Minibinder mutations against a Flavobacteriales DUF4919 domain-containing protein

Target sequence: MDKSNSQEIIKITKQILSIDYTDMLAHKILRQTYKIIGDTENEAKYKTIQFGLLNSIVKKGDGKTCATAWPIIQIEEEYFILKMLDVKLQKQSIDNKGGLCDKMDVKTENGDQKTYYFETSRVFEGYKKLGIK

Starting binder, 93 residues: GYYYQILRRLFRFLFRFLNGLNPDKLYSFLEILILMKTYRFKLLKKLKKAKNKEEFLEALEEFFKKLAIFFPPEDQEKFLKKVAEFFREEFLQ

This is the structural model for those sequences.
């Protein structure tokens, strides 16, 4: 990342947060950008928020079955969490055997295949509150 | 409504596609993300007001066309092909 672009990236990324304060990717980008320009106070601030948001989801289950799935409020959160686990998504499907779940079949760096589950009922509750039929 | 399931699949498709883009183009990715965050809200408002299937599909098509313009040229064709597959799977079965 070019240092000359860092202030533009901060400005744009804060616009994302003004729309959606819970966006974990936006906090990660701010953390990384403030690290590049040597702003250790803001780097620490956004690191704390990024991992606080992540932990609020992953502490609620182990993601290994639909019954213990990680609860999300926005679809983009499933992809952020998979990226943080450093896995490559191979197949995505729906599995409702223990809730309203997205089933994610992934491959690790070692080539192992694993499956993670995300619980999506709160995403639908959000759409319902917006009046989507 | 069955539109909830379509929106679930829509956003899974979009974020899977974005997750596959080259992260070295961070500035372009951020602009696409802002557009998605902003335009997702406008899309949801239009879908709330849609009176029939035709208006619903028109709102979705408008959304995809506007989003595609902001992708790098090498990704625009890939995106539009995946959009066509999404419509076939969701509406033409």

The binder's first helix lies along target I75, Y79, I94, D102, F124 and Y127. Its second covers target I9, I12 and I16 and passes the acidic D20, D23 and E76. All structures and binding outcomes here are computed, and none is measured. Each candidate is built on the best design so far and compared with it.

The first candidate is R40→M in helix 2. Binder R40 hydrogen-bonds to target Q74 and forms a salt bridge with E76. Predicted binding goes down, and the mutation is dropped. The variant has no reliable pose, but methionine can replace neither polar link, which probably explains the loss.

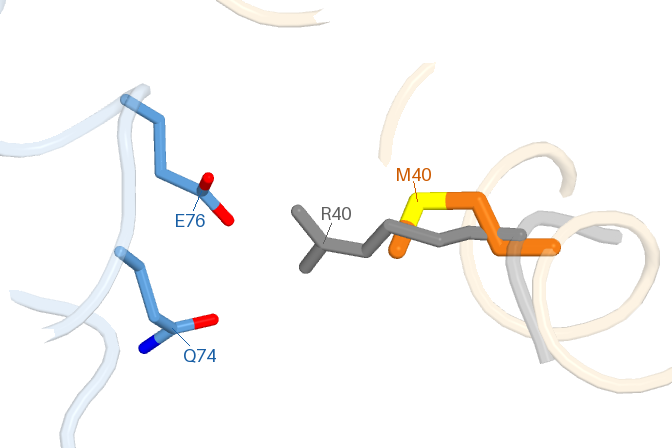
R40→M near target Q74 and E76, overlaid on the earlier pose, with the old side chain gray, the new one orange and target residues blue. Here and below, any dashes link polar atoms that lie close in one sampled model; the text goes by what most predictions agree on, which may be fewer bonds.

Next come R8→E and F15→W in helix 1. R8 rests on target I94 and F124, bonds to the C101 backbone and pairs with D102, while F15 lies on E76 and Y79. The short version is that worse binding is predicted, and neither is kept. The pose is uncertain. Glutamate may be repelled by D102, though the bulkier tryptophan could also be responsible.

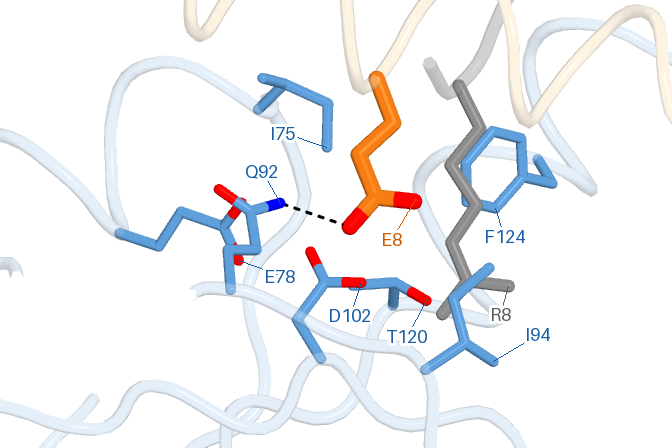
R8→E among target residues including I94, D102 and F124.

F11→Y and L26→Y arrive together. F11, in helix 1, sits against target I75 and Y127, and L26, in helix 2, only grazes I9. The computed call is worse, so both are discarded. No dependable pose emerges. A buried hydroxyl at 11 or extra bulk at 26 might be costly, but the pair cannot separate these effects.

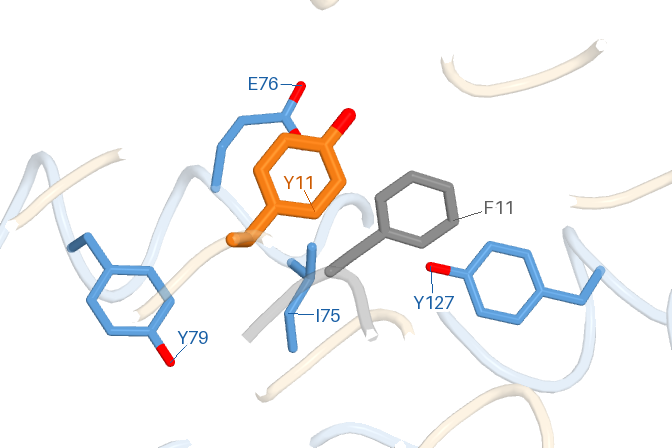
F11→Y beside target I75, E76, Y79 and Y127.

E31→K reverses the charge of a helix 2 residue with no lasting target contact. In a word, the prediction is better, and K31 is carried forward. Lysine lies against target I12, and binder L30 gains I16, although F11 and R12 give up some contacts. Lysine's longer hydrocarbon stem may help cover the nonpolar I12.

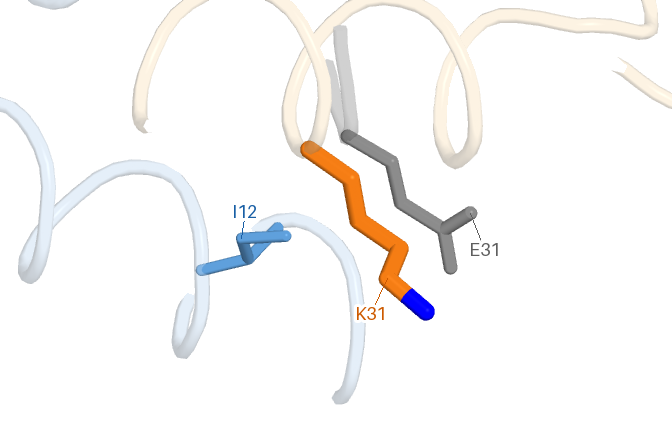
E31→K beside target I12.

L26→Y now appears alone, in a design where the leucine touches target I9 and I29. The binder bearing it is predicted to stick less well than the best design so far, and L26 stays. Tyrosine finds no steady contact, while L30 loses target I16 and K31 loses I12. The ring seems to fit this aliphatic patch poorly and to disturb its neighbours.

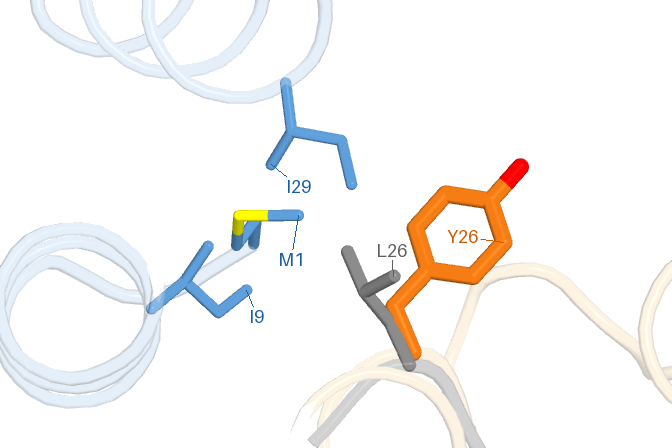
L26→Y near target M1, I9 and I29.

F41→P and L44→T change helix 2, where F41 contacts target Y127 and L130, and L44 also meets Y127. Carrying both, the binder is expected to attach far less firmly, and they are set aside. Its placement is unreliable. Proline tends to break helices and threonine offers less nonpolar surface than leucine, so either could contribute.

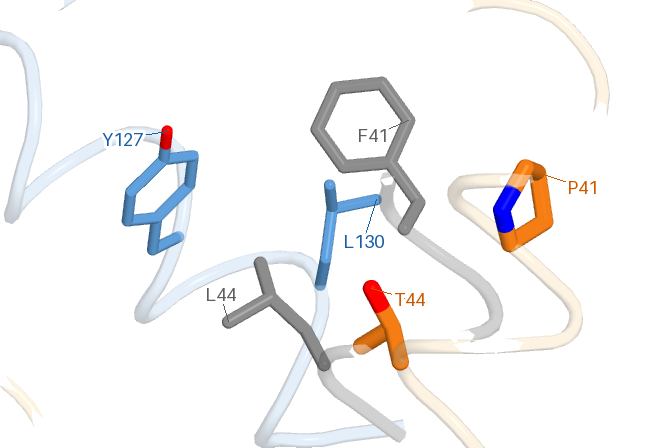
F41→P and L44→T near target Y127 and L130, overlaid on the earlier pose.

Q5→D and K45→D put an aspartate in each helix. Q5 leans on target I94, and K45 just brushes L130. Modelled binding goes down, and neither is retained. With no trustworthy pose the cause is open, though aspartate is a weak helix former and a poor partner for nonpolar side chains.

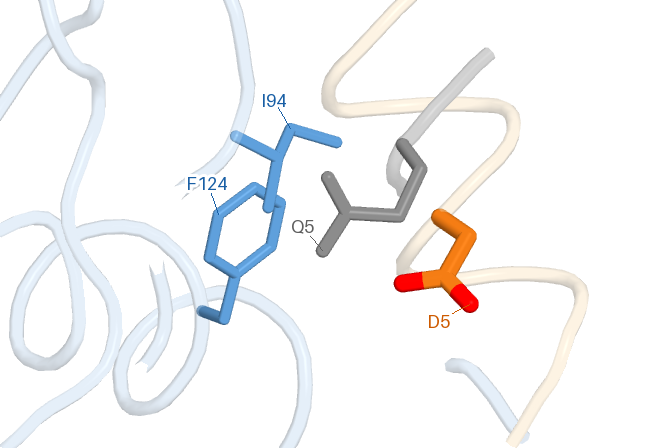
Q5→D near target I94 and F124.

L30→R replaces a helix 2 leucine nestled against target I9, I12 and I16. The predicted result is essentially no change, and L30 is kept. The binder shifts, with arginine lying along target I29 and hydrogen-bonding to T33, and binder Y4 reaching I132. These new contacts may offset the lost isoleucine packing.

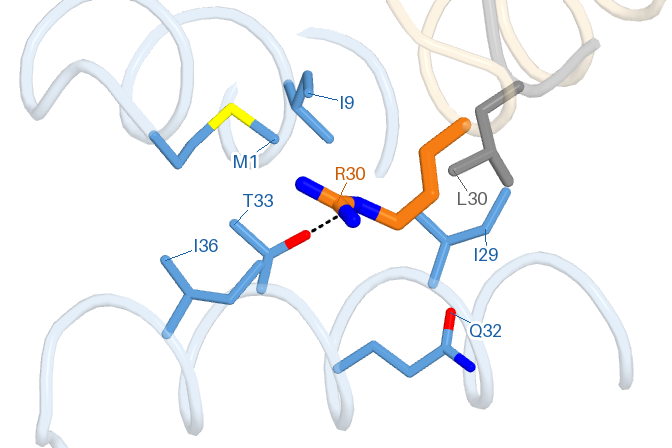
L30→R near target I9, I29 and T33, with the old binder overlaid on the new pose.

Y4→R alters the start of helix 1, where tyrosine rests on target F124 and Y127. The computed call is better, and R4 joins the design. Arginine keeps both aromatic partners and adds K128, I132 and K133, with a hydrogen bond to the I132 backbone and a backbone-to-backbone bond with K133. Its length and hydrogen-bond donors probably help secure the target's C-terminal tail.

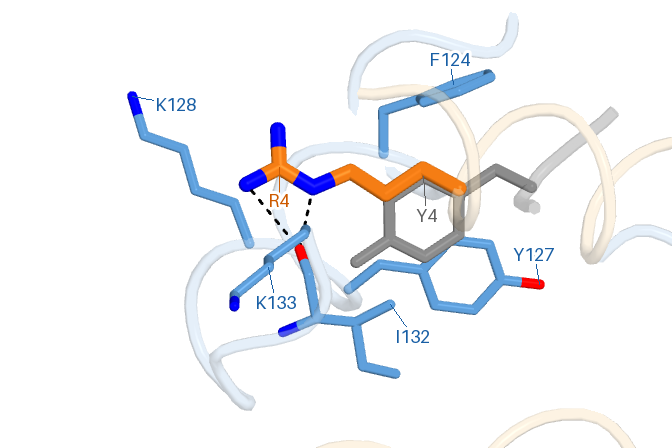
Y4→R with target F124, Y127, K128, I132 and K133.

R16→V shortens a helix 1 side chain that spans target Y79, L89 and Q92. Summed up, the prediction is much worse, and R16 remains. Valine touches only Y79, and nearby R12 loses its salt bridge to target E78 and its bond to the S93 backbone. Valine seems too short to reach the target's strand, and its branching is unfavourable in a helix.

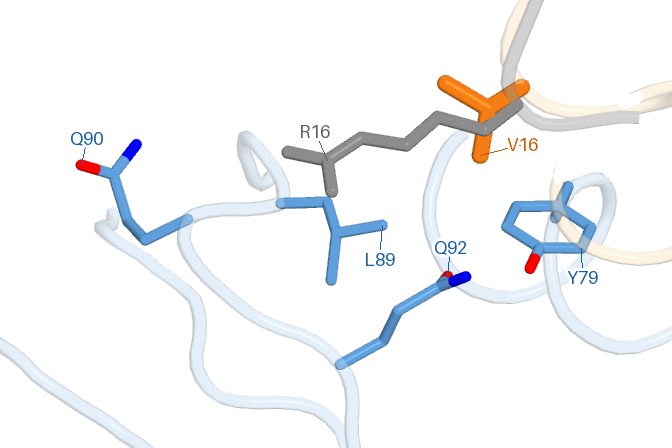
R16→V beside target Y79, L89, Q90 and Q92.

L30→K and K37→N are paired in helix 2. L30 contacts target I9 and I12, while K37 lies by I19 and forms salt bridges with D20, D23 and E76. This binder is predicted to stick far less well than the best design so far, and both mutations are dropped. No credible pose is found. Position 30 tolerated arginine, so suspicion falls on the lost charge at 37, but neither mutation is tested alone.

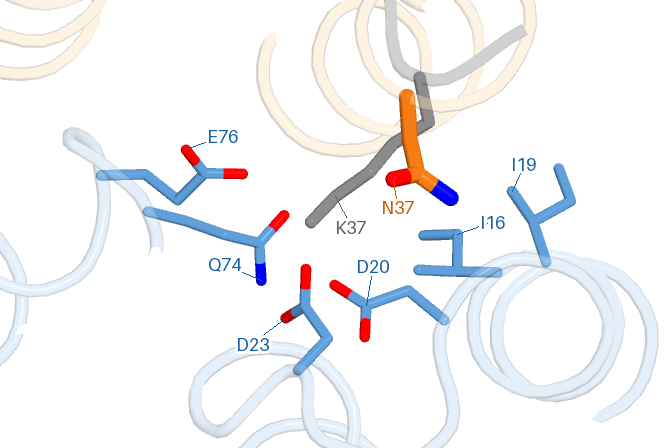
K37→N near target D20, D23 and E76, overlaid on the earlier pose.

N19→Y enlarges a helix 1 residue that now has only glancing contact with target K83. With it, the binder is expected to attach more firmly, and Y19 is adopted. The ring settles against target L25, Y79, F80 and K83, and binder L30 picks up I16. Tyrosine likely fills a largely nonpolar, aromatic recess that asparagine left open.

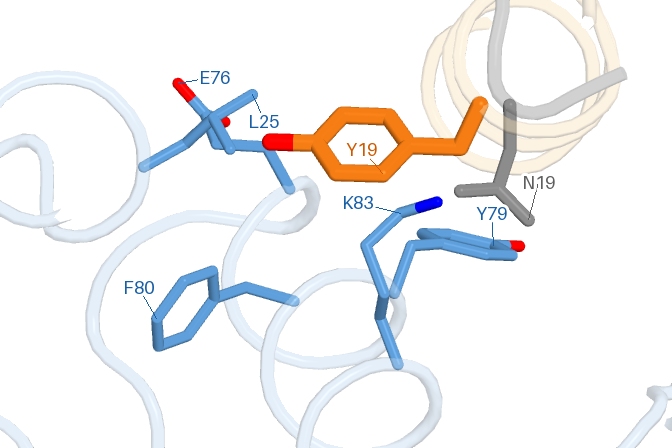
N19→Y among target L25, E76, Y79, F80 and K83.

The next candidate combines R12→K in helix 1 with I34→R in helix 2. R12 touches target I75, Q92 and M104, pairs with E78 and D102, and hydrogen-bonds to Y79 and the S93 backbone. I34 sits on I12 and I16. Predicted binding goes up, and both are carried forward. K12 preserves the salt bridges but loses M104 and S93. R34 still covers both isoleucines and adds a hydrogen bond to Q15, while binder R16 gains one to the Q90 backbone. The added bonds may help, but neither mutation can be credited alone.

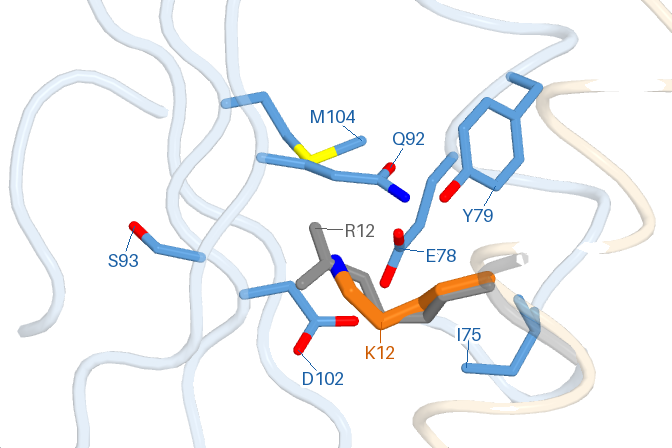
R12→K among target residues including E78, Q92, S93 and D102.

F15→H swaps the helix 1 ring lying on target E76 and Y79. In short, worse binding is predicted, and F15 stays. Histidine touches the same residues, but binder Y19 loses target L25 and L44 loses Y127. The local contacts do not explain the decline, though a smaller, more polar ring may seal this spot less well.

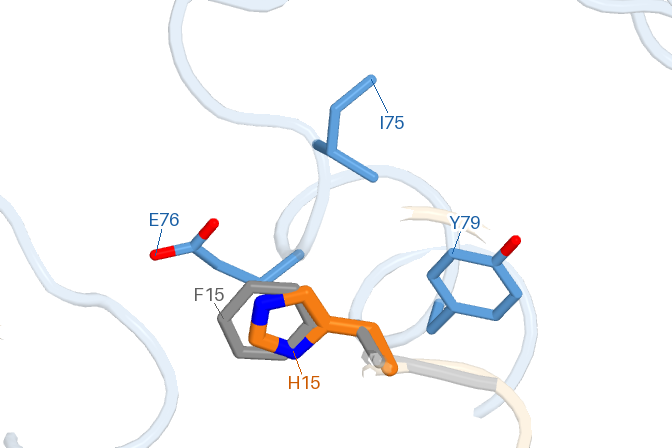
F15→H beside target I75, E76 and Y79.

R8→H replaces the helix 1 arginine that contacts target I94 and F124 and bonds to C101 and D102. The computed call is about even, so R8 is retained. Histidine fits against I75, I94, T120 and F124 and hydrogen-bonds to D102. The wider packing perhaps compensates for the missing salt bridge and C101 bond.

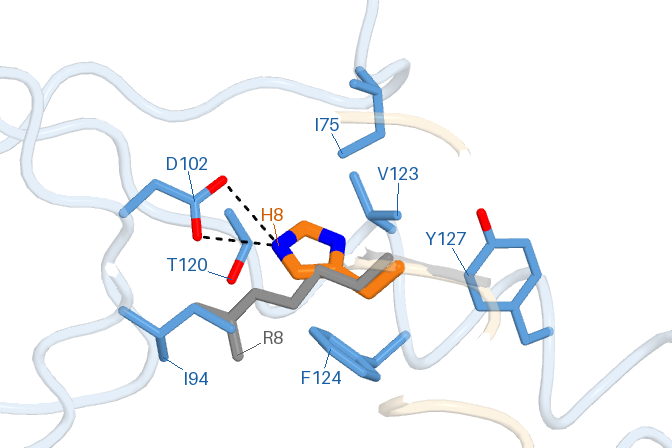
R8→H among target residues including I75, I94, D102, T120 and F124.

R16→F changes the helix 1 arginine that now lies on target Y79 and L89 and bonds to the Q90 backbone. In a word, the prediction is worse, and the mutation is not kept. Phenylalanine retains both packing partners but cannot make the hydrogen bond. Together with the larger loss for valine, this suggests that position 16 needs both reach and a polar tip.

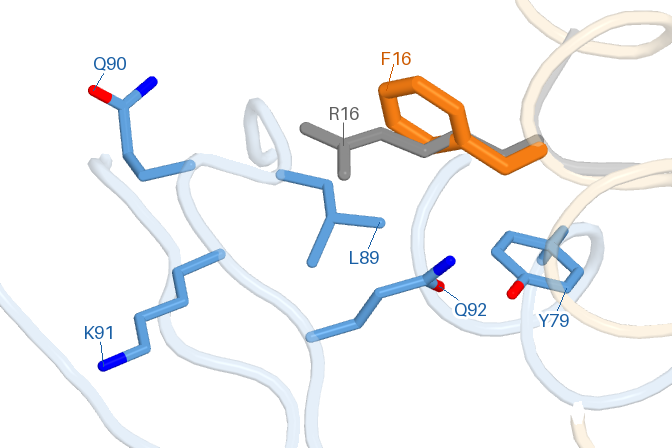
R16→F beside target Y79, L89, Q90, K91 and Q92.

The best design overall carries Y4→R, R12→K, N19→Y, E31→K and I34→R. It has a confidently modelled interface and is predicted to bind far better than the starting design.

Final sequence: GYYRQILRRLFKFLFRFLYGLNPDKLYSFLKILRLMKTYRFKLLKKLKKAKNKEEFLEALEEFFKKLAIFFPPEDQEKFLKKVAEFFREEFLQ

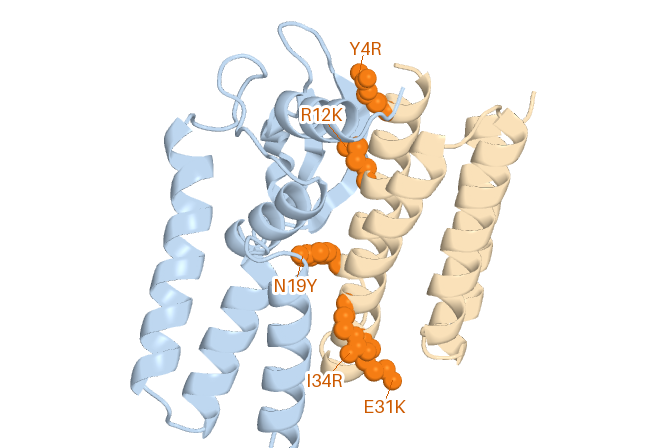
The final complex, with the target pale blue, the binder pale orange and side chains that differ from the start as orange spheres.

Against this target, the predictions favor basic side chains facing the acidic groups: binder K12 at target E78 and D102, K37 at D20, D23 and E76, and R40 at E76. Position 8 accepts arginine or histidine, both able to bond to D102. Arginine suits positions 4 and 16, where it combines packing with hydrogen bonds to the target backbone.

The predictions also favor aromatic rings around target I75 and Y79, supplied by binder F11, F15 and Y19. The isoleucine-rich patch suits leucine at 26, leucine or arginine at 30, and long basic side chains at 31 and 34. They argue against methionine at 40, histidine at 15, tyrosine at 26, and valine or phenylalanine at 16. On weaker evidence from paired mutations, it is also best to avoid new acids at 5, 8 and 45, loss of the charge at 37, and proline or threonine in place of F41 and L44, next to target Y127 and L130.